# Substitutions in an antibody Fv modelled against a Eubacteriales RNA-binding protein

The starting design was an antibody Fv that sat with both variable domains against an RNA-binding protein from Eubacteriales. Structures and outcomes alike were computed, not measured, and each effect was derived by comparing predicted interfaces.

Target: MVIYEQGGLVKSLSGHDKNEIFVILREEGEYLYLADGKTRTSDKPKRKNKKHVQIIHVKKEELNQKLVQGLPVTDVEIKTFIRHFKREN

Starting design: VH: QVQLVQSGAEVKKPGSSVKVSCKASGGTLSKYLNSWVRQAPGQGLEWMGGIFPDFGITNYAQKFQGRVTITADESTSTAYMELSSLRSEDTAVYYCARLEFSRRTRSGGRYRQTVIWGQGTTVTVSS VL: QSALTQPASVSASPGQSITISCTGTSSDIGGFLGISWYQQHPGKAPKLLIFDISKRPSGVSHRFSGSKSGNTASLTISGLQAEDEADYYCASLKFTGEQVFGTGTKVTVL

The predicted pose of the binder on its target:
């Protein structure tokens, strides 16, 4: 069973954004709201079906805590997390 | 049960400032979004800004940037909204609200919301 | 900052149903948790009726229901009663923490 946690990462498997990495902002049934802090900012998230993404088992705890509590996140935080992940992998 | 109690009505001259208080009775503001919303006579609700005290995060609507300051005093469970350079169009009822977001429950994974509103504070700006 | 667009007024007779629309851009509507709805009687603070598009808080009548299709959210009041005469606002809370309210709808019970 795959668990899609807020503040975790996914990679897109299809569409124009294939292979792009996103932060999970929220899970809604079979869909996720995703942001990369660049083309899909936190104020314009992408809604994508879970079947079109691959979970990456990495989560930013500070982002998770903010998102679970309904607190704002910044595009800088999102970009920084994705950049850090990409540098380490 | 938590209640938000706001300071009393104020009459102000143009160019002055007003500071409205919002005290959480029977609870706290520290872990919640404390939002400020105003309503001019016969008009709709207009968001001004909010504060998340535990995270030290303050957000302001662009329209009020530079004129509004929102703060919280954790020791008294009180939030404040100060609006400067008052104009006649700032005449409104000013509300504070506490928005609570609960984590998902295992039974549904649902995000829950509770909203508590203050009684409102009438601010009249007249020459 | 954009506002969510609502009809200025809607009226119907007791017992009928009404629907109030709330339309915005994809960024205003497609954000965090969708749309909340508030009821406001004259001289009173708003009261939460619907959150997360269609969920009712405890104590809110099942006569109130919410839905969304595309960039339009809807509040439906069935079995209209005199006490439903009030102003109704949709609202969105974005992941940025910014709150956006609709323009408001005055409901009149004929």
């Amino acid at each position: 069973m795959v668990i899609y946690e807020q503040g975790g990462l996914v990679k897109s498997l299809s569409g124009h954004d294939k292979n792009e990495i996103f932060v999970i902002l929220r899970e809604e049934g079979e869909y996720l709201y995703l942001a990369d802090g660049k083309t899909r900012t936190s104020d314009k998230p992408k809604r994508k079906n879970k079947k079109h993404v691959q979970i990456i088992h990495v989560k930013k705890e500070e982002l998770n805590q903010k998102l679970v509590q309904g607190l704002p996140v910044t595009d800088v935080e999102i970009k920084t997390f994705i950049r850090h992940f990409k540098r380490e992998n | 049960q938590v209640q938000l109690v706001q300071s009393g009505a104020e009459v102000k001259k143009p160019g002055s400032s007003v500071k409205v208080s919002c005290k959480a009775s029977g609870g706290t503001l520290s872990k919640y979004l404390n939002s400020w919303v105003r309503q001019a006579p016969g008009q709709g609700l207009e968001w001004m800004g909010g504060i998340f005290p535990d995270f030290g995060i303050t957000n302001y609507a662009q329209k009020f940037q530079g004129r509004v300051t929102i703060t919280a005093d954790e020791s008294t469970s009180t939030a404040y909204m100060e609006l400067s350079s008052l104009r006649s169009e700032d005449t409104a009822v000013y509300y504070c609200a506490r928005l609570e977001f609960s984590r998902r429950t295992r039974s549904g994974g649902r995000y829950r919301q509770t909203v508590i509103w203050g009684q409102g504070t009438t601010v009249t700006v007249s020459s | 900052q954009s506002a969510l667009t609502q009809p200025a007024s809607v009226s119907a007779s007791p017992g009928q149903s009404i629907t109030i629309s709330c339309t915005g851009t994809s960024s205003d509507i497609g954000g965090f948790l969708g749309i909340s709805w508030y009821q406001q009687h004259p001289g009173k603070a708003p009261k939460l009726l619907i959150f997360d598009i269609s969920k009712r808080p405890s104590g809110v009548s099942h006569r109130f229901s919410g839905s969304k299709s595309g960039n339009t959210a809807s509040l439906t009041i069935s079995g209209l009663q005199a006490e439903d005469e009030a102003d109704y606002y949709c609202a969105s809370l974005k992941f940025t923490g910014e709150q956006v309210f609709g323009t408001g709808t005055k409901v009149t019970v004929l």

Numbering runs sequentially along each chain, not by an antibody scheme. In heavy-chain CDR-H2, Phe52 rested on target Leu71 and Pro72, Phe55 on Lys66 and Leu71, and Ile57 on Pro72. Heavy-chain Phe101 in CDR-H3 lay against target Gln69 and Gly70. In light-chain CDR-L3, Phe95 nestled among target Leu25, Arg26, Pro45 and Leu67 and hydrogen-bonded backbone to backbone with Val73, while light-chain Thr96 met target Asp43.

Each variant was built on, and compared with, the best design so far, termed the reference.

## 1. Heavy-chain R104L + light-chain S27R

Heavy-chain R104L + light-chain S27R gave a worse predicted binder. Arg104 in CDR-H3 had only grazed target Glu27, and Ser27 in CDR-L1 had grazed target Asp43 and Lys44. The variant could not be placed with confidence. Removing a positive charge near a glutamate or adding one near a lysine might have hurt, but the two were not separated.

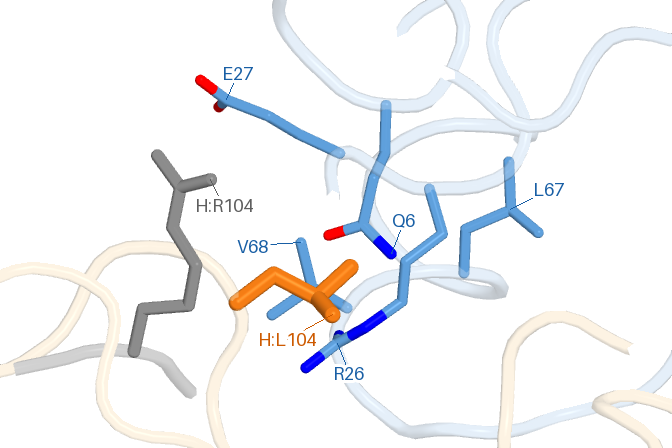
Heavy-chain R104L overlaid on the earlier pose near target Arg26 and Glu27, with the old side chain gray, the new one orange and target residues blue. The close-ups each come from a single predicted structure, whose polar contacts are dashed; some don't hold up in repeat predictions, and the text doesn't count them.

## 2. Light-chain I29V

Predicted binding after light-chain I29V was reduced. Ile29 in CDR-L1 had no steady target contact, and the variant had no reliable pose, so contacts did not explain the loss. The extra carbon of isoleucine may have supported the loop from within.

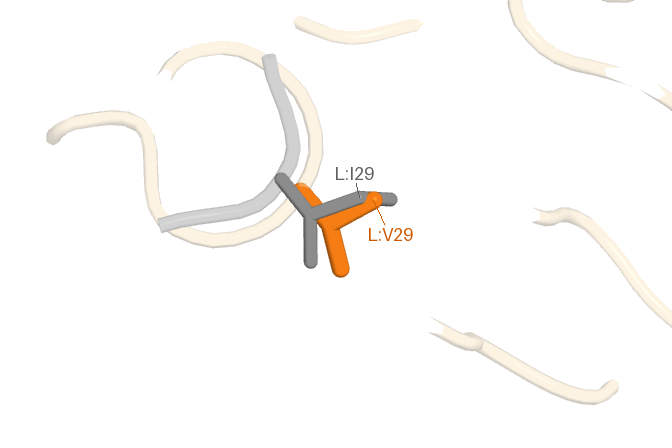
Light-chain I29V overlaid on the earlier pose, with no target residue close enough to be drawn.

## 3. Light-chain T96V

By the model's reckoning, the light-chain T96V variant was a weaker binder than the reference. Thr96 had rested against target Asp43, whereas the variant found no dependable placement. Valine keeps the shape of threonine but swaps its hydroxyl for a methyl, which suggested that this acidic spot preferred a polar neighbour.

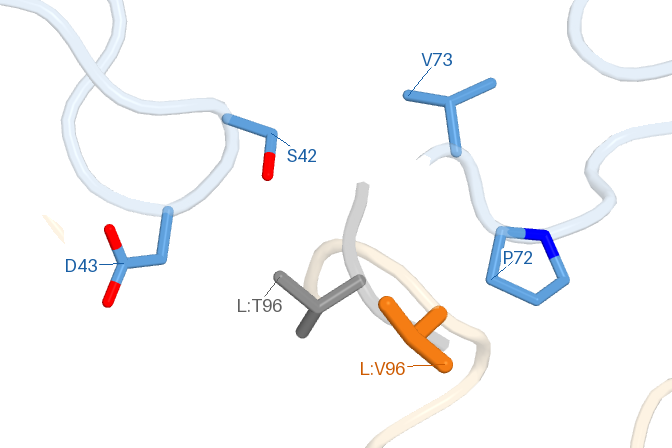
Light-chain T96V overlaid on the earlier pose, with target Ser42, Asp43, Pro72 and Val73.

## 4. Heavy-chain Y111M + light-chain S27T

According to the prediction, heavy-chain Y111M + light-chain S27T made the binder worse at holding the target. Tyr111 in CDR-H3 had brushed target Leu67 and Val68, and Ser27 had been similarly peripheral. The variant's pose was uncertain, and such faint contacts offered no clear explanation.

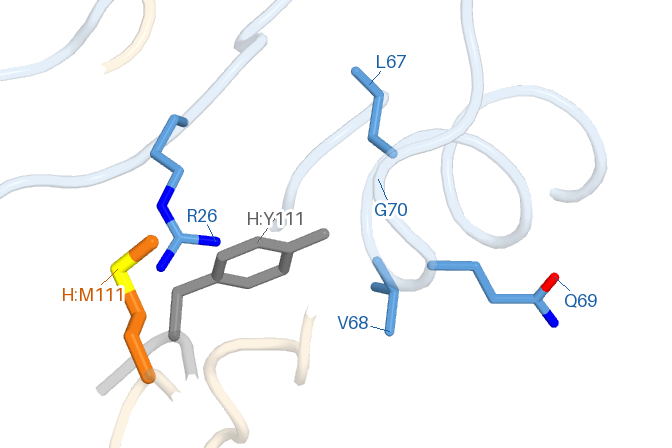
Heavy-chain Y111M overlaid on the earlier pose near target Leu67, Val68 and Gln69.

## 5. Heavy-chain F55Y + F101Y

Against the target, the heavy-chain F55Y + F101Y variant was predicted to perform far better than the reference. Each substitution added a hydroxyl to an aromatic ring. Tyr55 gave up the packing on target Lys66, kept Leu71 and gained a hydrogen bond to Gln69. Tyr101 touched target Gln69 and Gly70 more lightly than Phe101 had, while light-chain Phe32 settled onto target Leu67 and Leu71.

A ring with a polar tip plausibly suited a surface where leucine and glutamine lay together, although neither substitution could be credited alone. Both were carried forward in the new reference.

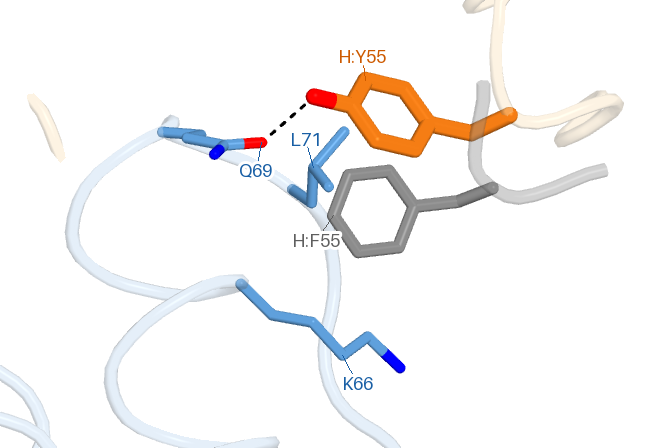
Heavy-chain F55Y with target Lys66, Gln69 and Leu71.

## 6. Light-chain F32S

After light-chain F32S, the binder showed a large gain in predicted affinity over the reference. Phe32 in CDR-L1 had lain across target Leu67, Gly70 and Leu71; Ser32 instead used its backbone to hydrogen-bond with target Arg26. Light-chain Leu33 came to rest on target Gly70, and light-chain Lys68 left the like-charged target Arg47.

The gain came even though heavy-chain Tyr55 lost its bond to target Gln69 and light-chain Glu98 approached the acidic target Asp43. The small, neutral side chain probably let the loop seat itself better, so a well-packed ring was not necessarily the best occupant. This variant became the reference.

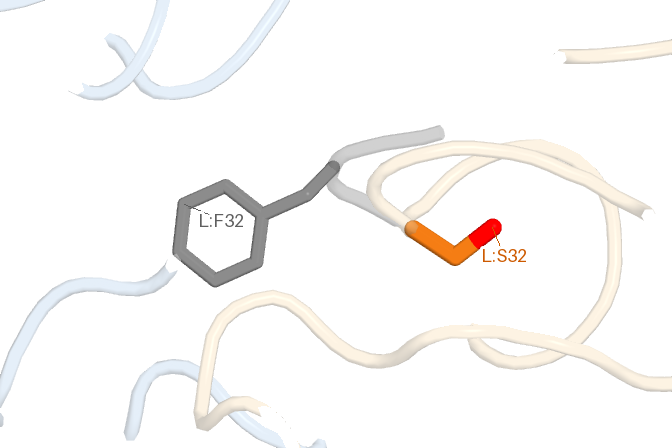
Light-chain F32S, with the old binder overlaid on the new pose and no target residue close enough to be drawn.

## 7. Light-chain S27A + L33E

Light-chain S27A + L33E yielded a far worse predicted binder. Ser27 had only skirted target Asp43, Lys44 and Pro45, but Leu33 had packed against target Gly70, Leu71 and Pro72. No trustworthy pose emerged. A carboxylate on that nonpolar stretch would lose water without gaining a partner, making L33E the likelier, though unisolated, cause.

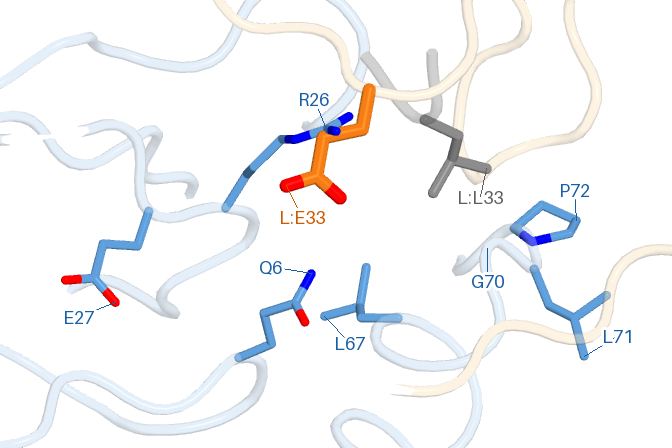
Light-chain L33E overlaid on the earlier pose near target Gly70, Leu71 and Pro72.

## 8. Light-chain G31Q

Modelled binding after light-chain G31Q was sharply reduced. Gly31 in CDR-L1 had lightly touched target Tyr33 and Pro45. Gln31 packed against that tyrosine, and the pose shifted: light-chain Gly30 gained a backbone hydrogen bond to target Tyr33, and heavy-chain Phe52 and Ile57 reached target Gln69 and Leu71, respectively.

However, light-chain Phe95 lost its backbone bond to target Val73, light-chain Thr96 left target Asp43, and heavy-chain Phe52 left target Pro72. Making room for a side chain apparently cost more than the new contacts returned.

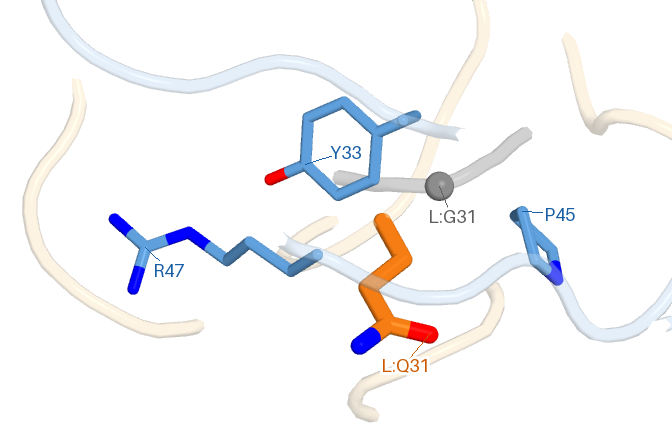
Light-chain G31Q with target Tyr33, Pro45 and Arg47.

## 9. Light-chain G31S + T96F

In the model, the light-chain G31S + T96F variant was a much weaker binder than the reference. It adopted a different pose, with Ser31 just reaching target Arg26. Whereas Thr96 had met target Ser42 and Asp43, Phe96 lay on Pro72 and bonded backbone to backbone with Gly70. The ring may have favoured this less polar site, but both positions had also suffered when changed singly.

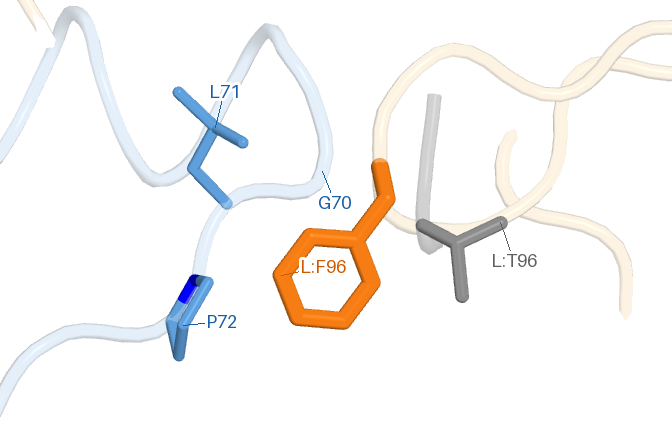
Light-chain T96F, with the old binder overlaid on the new pose, near target Gly70, Leu71 and Pro72.

## 10. Heavy-chain Y101S + light-chain G97I

The prediction indicated that heavy-chain Y101S + light-chain G97I made the binder far worse at holding the target. Ser101 replaced the tyrosine's packing on target Gln69 and Leu71 with a hydrogen bond to the Gln69 backbone. In CDR-L3, Ile97 pressed on target Pro72, which glycine had scarcely reached. Light-chain Phe95 lost target Arg26, and light-chain Glu98 moved away from target Asp43. Lost heavy-chain bulk or a crowded CDR-L3 could each have been responsible.

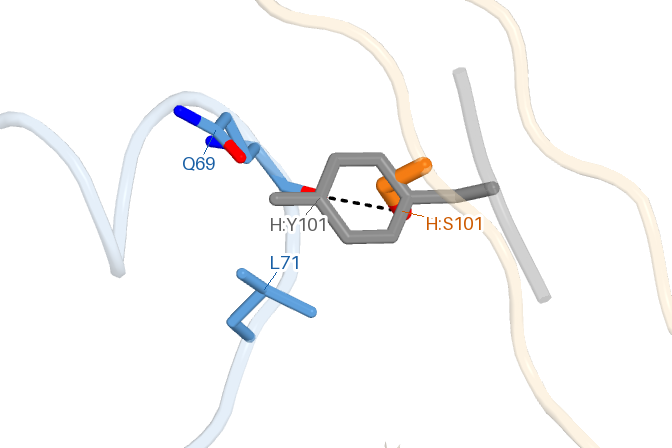
Heavy-chain Y101S with target Gln69 and Leu71.

## 11. Heavy-chain Y101I

Against the target, the heavy-chain Y101I variant was computed to perform about on par with the reference. Ile101 only skimmed target Val68 and Gln69, and heavy-chain Phe52 lost target Pro72. Perhaps in compensation, heavy-chain Tyr55 regained its hydrogen bond to target Gln69, and light-chain Ser32 bonded with target Gln6 and the Leu67 backbone. An aromatic ring thus appeared dispensable at heavy-chain position 101, although the reference kept its tyrosine.

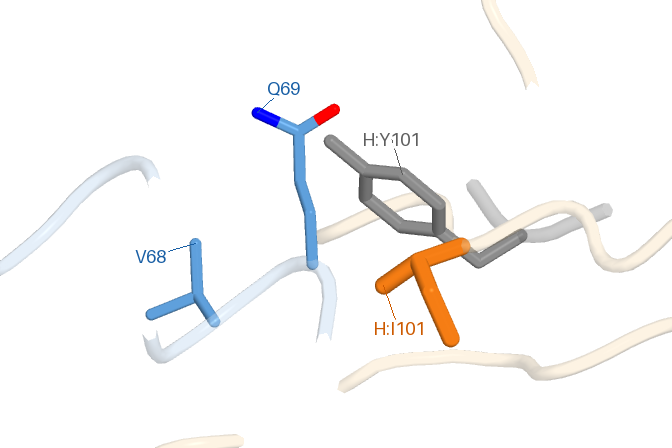
Heavy-chain Y101I, with the old binder overlaid on the new pose, near target Val68 and Gln69.

## 12. Heavy-chain F52V + Y55E

After heavy-chain F52V + Y55E, the binder showed a gain in predicted affinity over the reference. Val52 held target Leu71 and Pro72 with a smaller hydrophobic side chain. Glu55 exchanged the tyrosine's packing on target Lys66 and Leu71 for a salt bridge with Lys66.

Heavy-chain Tyr101 now rested on target Gly70, and heavy-chain Arg103 formed a backbone-to-backbone hydrogen bond with target Val68, albeit near the like-charged Arg26. Light-chain Glu98 no longer lay close to target Asp43. Charge pairing was a plausible contributor, though not an isolated one, and both substitutions passed into the new reference.

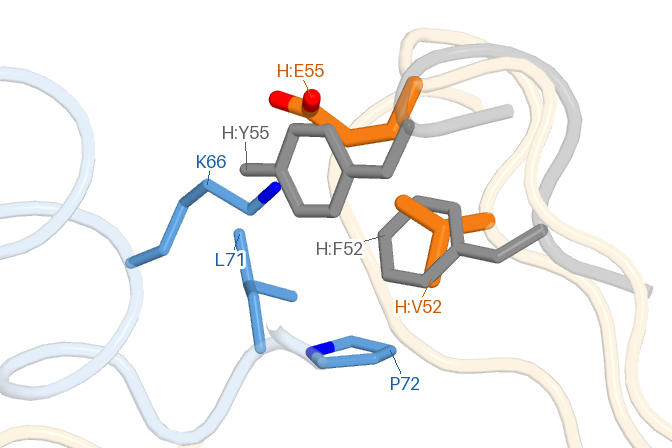
Heavy-chain F52V + Y55E with target Lys66, Leu71 and Pro72.

## 13. Light-chain G30S + F95V

Light-chain G30S + F95V produced a much worse predicted binder. Gly30 in CDR-L1 had hydrogen-bonded through its backbone to target Arg26, whereas Ser30 leaned on target Tyr33. Val95 retained target Leu67 and the backbone bond to Val73 but no longer reached Leu25, Arg26 or Pro45. The bonds from heavy-chain Arg103 to target Val68 and from light-chain Lys94 to the target Asp43 backbone also disappeared. Valine seemed too small for the pocket, although G30S may have shared the blame.

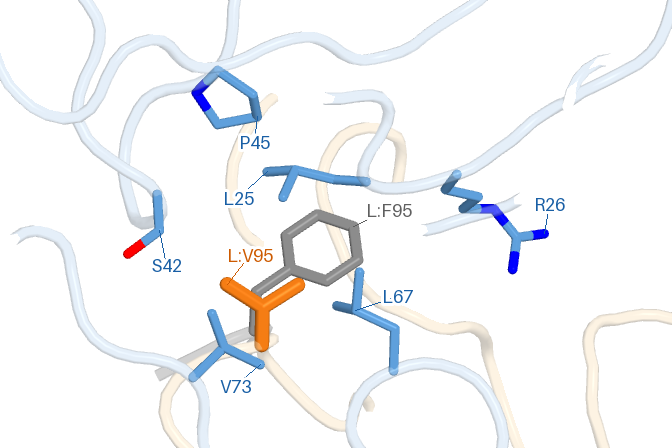
Light-chain F95V with target Leu25, Arg26, Pro45, Leu67 and Val73.

## 14. Heavy-chain V52E + light-chain S32D

Expected binding after heavy-chain V52E + light-chain S32D was greatly reduced. Val52 had covered target Leu71 and Pro72, and Ser32 had bonded to target Arg26; the variant could not be positioned reliably. Glutamate was probably a poor match for the hydrophobic patch, and any attraction between aspartate and target Arg26 did not rescue the pair.

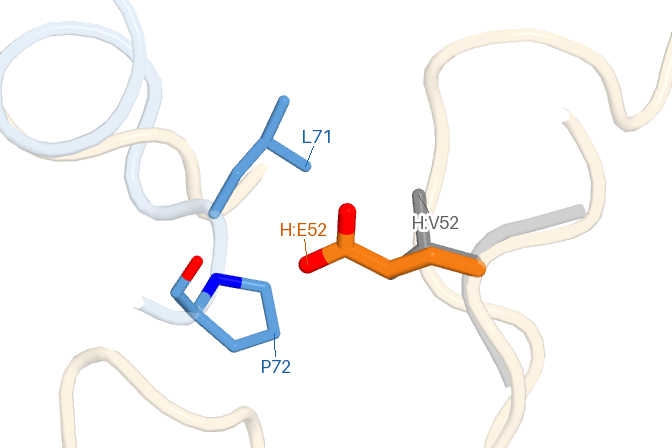
Heavy-chain V52E overlaid on the earlier pose, with target Leu71 and Pro72.

## 15. Heavy-chain K31N + light-chain G97R

As the model judged it, the heavy-chain K31N + light-chain G97R variant was a far weaker binder than the reference. Lys31 in CDR-H1 had made only glancing contact with target Leu71, as had Gly97 with target Pro72. No convincing pose remained. As with isoleucine earlier, bulk at light-chain position 97 may have crowded the loop, but neither replacement was tested alone.

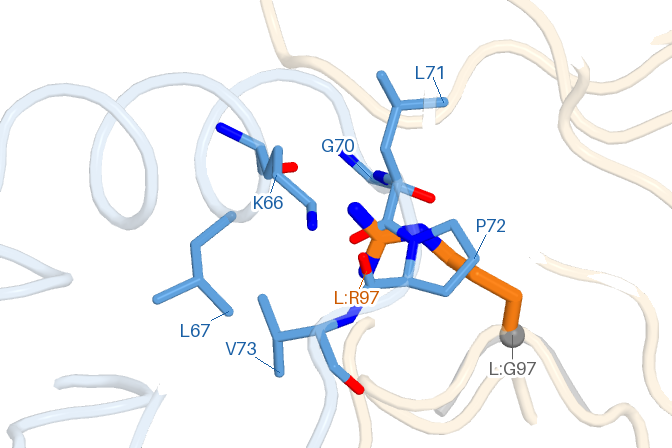
Light-chain G97R overlaid on the earlier pose near target Leu71, Pro72 and Val73.

## 16. Light-chain G30N + T96P

According to the calculation, light-chain G30N + T96P left the binder much worse at holding the target. Gly30 had bonded to target Arg26, and Thr96 had sat against target Ser42 and Asp43. The variant's placement was unresolved. Asparagine restricts the backbone more than glycine, while proline removes both a hydroxyl and a backbone amide hydrogen, so either loop could have been disturbed.

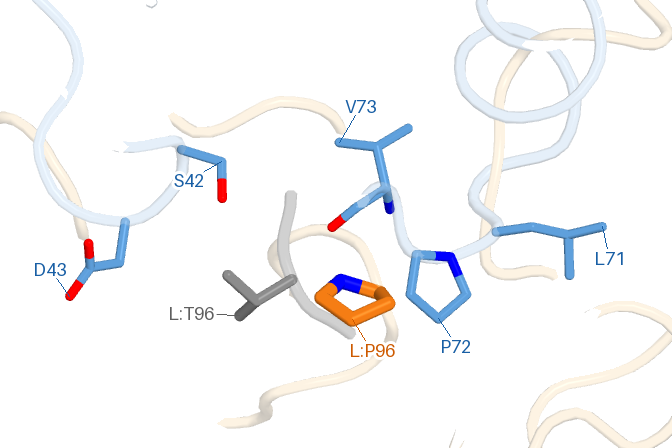
Light-chain T96P overlaid on the earlier pose near target Ser42, Asp43 and Val73.

## 17. Light-chain S32R + I53L

Against the target, the light-chain S32R + I53L variant was predicted to fare far worse than the reference. Arg32 lost the serine's backbone bond to target Arg26 and merely brushed Arg26 and Asp43. In CDR-L2, Ile53 had grazed target Arg26 and Glu28, and Leu53 grazed only the former.

Heavy-chain Arg103 and light-chain Lys94 again lost their bonds to the target backbone, and heavy-chain Glu55 drew near the like-charged target Glu62. A long, positive side chain beside target Arg26 was the more probable cause, though it was not isolated.

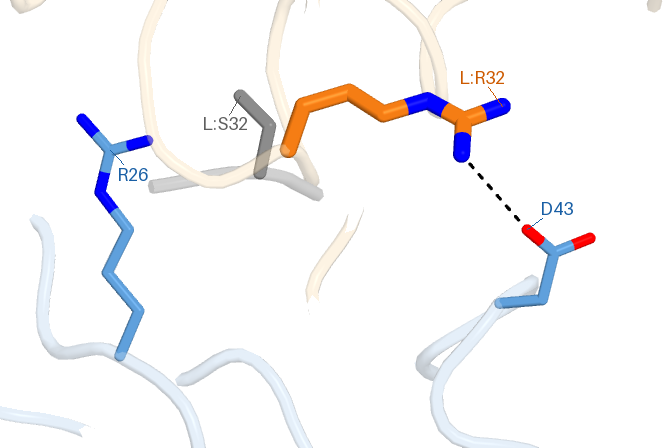
Light-chain S32R with target Arg26 and Asp43.

## 18. Light-chain G30I

After light-chain G30I, the binder showed a loss in predicted affinity relative to the reference. Like serine before it, Ile30 met target Tyr33 and gave up the backbone bond to target Arg26. This single substitution suggested that the bond depended on glycine's small size or backbone freedom.

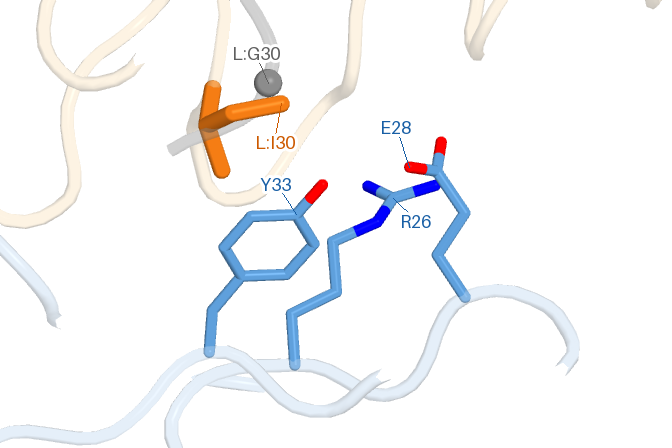
Light-chain G30I with target Arg26, Glu28 and Tyr33.

## The best design and what the target favoured

The best design was variant 12, predicted with a confident interface to bind far better than the start. It differed from the start by heavy-chain F52V + F55E + F101Y and light-chain F32S.

Best design: VH: QVQLVQSGAEVKKPGSSVKVSCKASGGTLSKYLNSWVRQAPGQGLEWMGGIVPDEGITNYAQKFQGRVTITADESTSTAYMELSSLRSEDTAVYYCARLEYSRRTRSGGRYRQTVIWGQGTTVTVSS VL: QSALTQPASVSASPGQSITISCTGTSSDIGGSLGISWYQQHPGKAPKLLIFDISKRPSGVSHRFSGSKSGNTASLTISGLQAEDEADYYCASLKFTGEQVFGTGTKVTVL

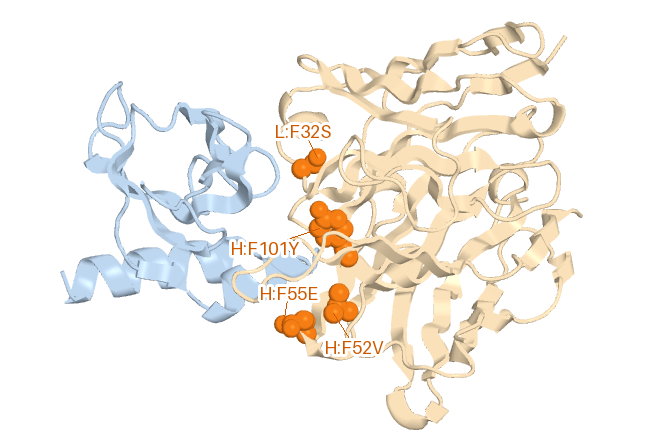
The whole final complex, with the target pale blue, the binder pale orange and the side chains that differ from the start as orange spheres.

On the heavy chain, the predictions favoured hydrophobic residues at positions 52 and 57 over the target's Leu71–Pro72 loop, with valine sufficient at 52, and a glutamate at 55 facing the helical target Lys66. Position 101, beside target Gln69 and Gly70, accepted tyrosine or isoleucine, and Arg103 contributed a backbone bond to target Val68.

On the light chain, they favoured a large hydrophobic ring at position 95 among target Leu25, Arg26, Pro45 and Leu67, with its backbone bonded to Val73. Beside it, the small, polar Thr96 met target Ser42 and Asp43, and Lys94 bonded to the Asp43 backbone. CDR-L1 did best with glycine at 30 and 31 and serine at 32, letting its backbone engage target Arg26, and with Leu33 against target Gly70. Framework Lys68 added a salt bridge to target Glu28.

The predictions disfavoured replacing light-chain Gly30 or Gly31, shortening Ile29, giving Thr96 a nonpolar replacement and keeping a bulky ring at position 32. On the weaker evidence of paired substitutions, they also argued against charge at heavy-chain 52 or light-chain 32 and 33, a smaller residue at light-chain 95 and bulk at light-chain 97.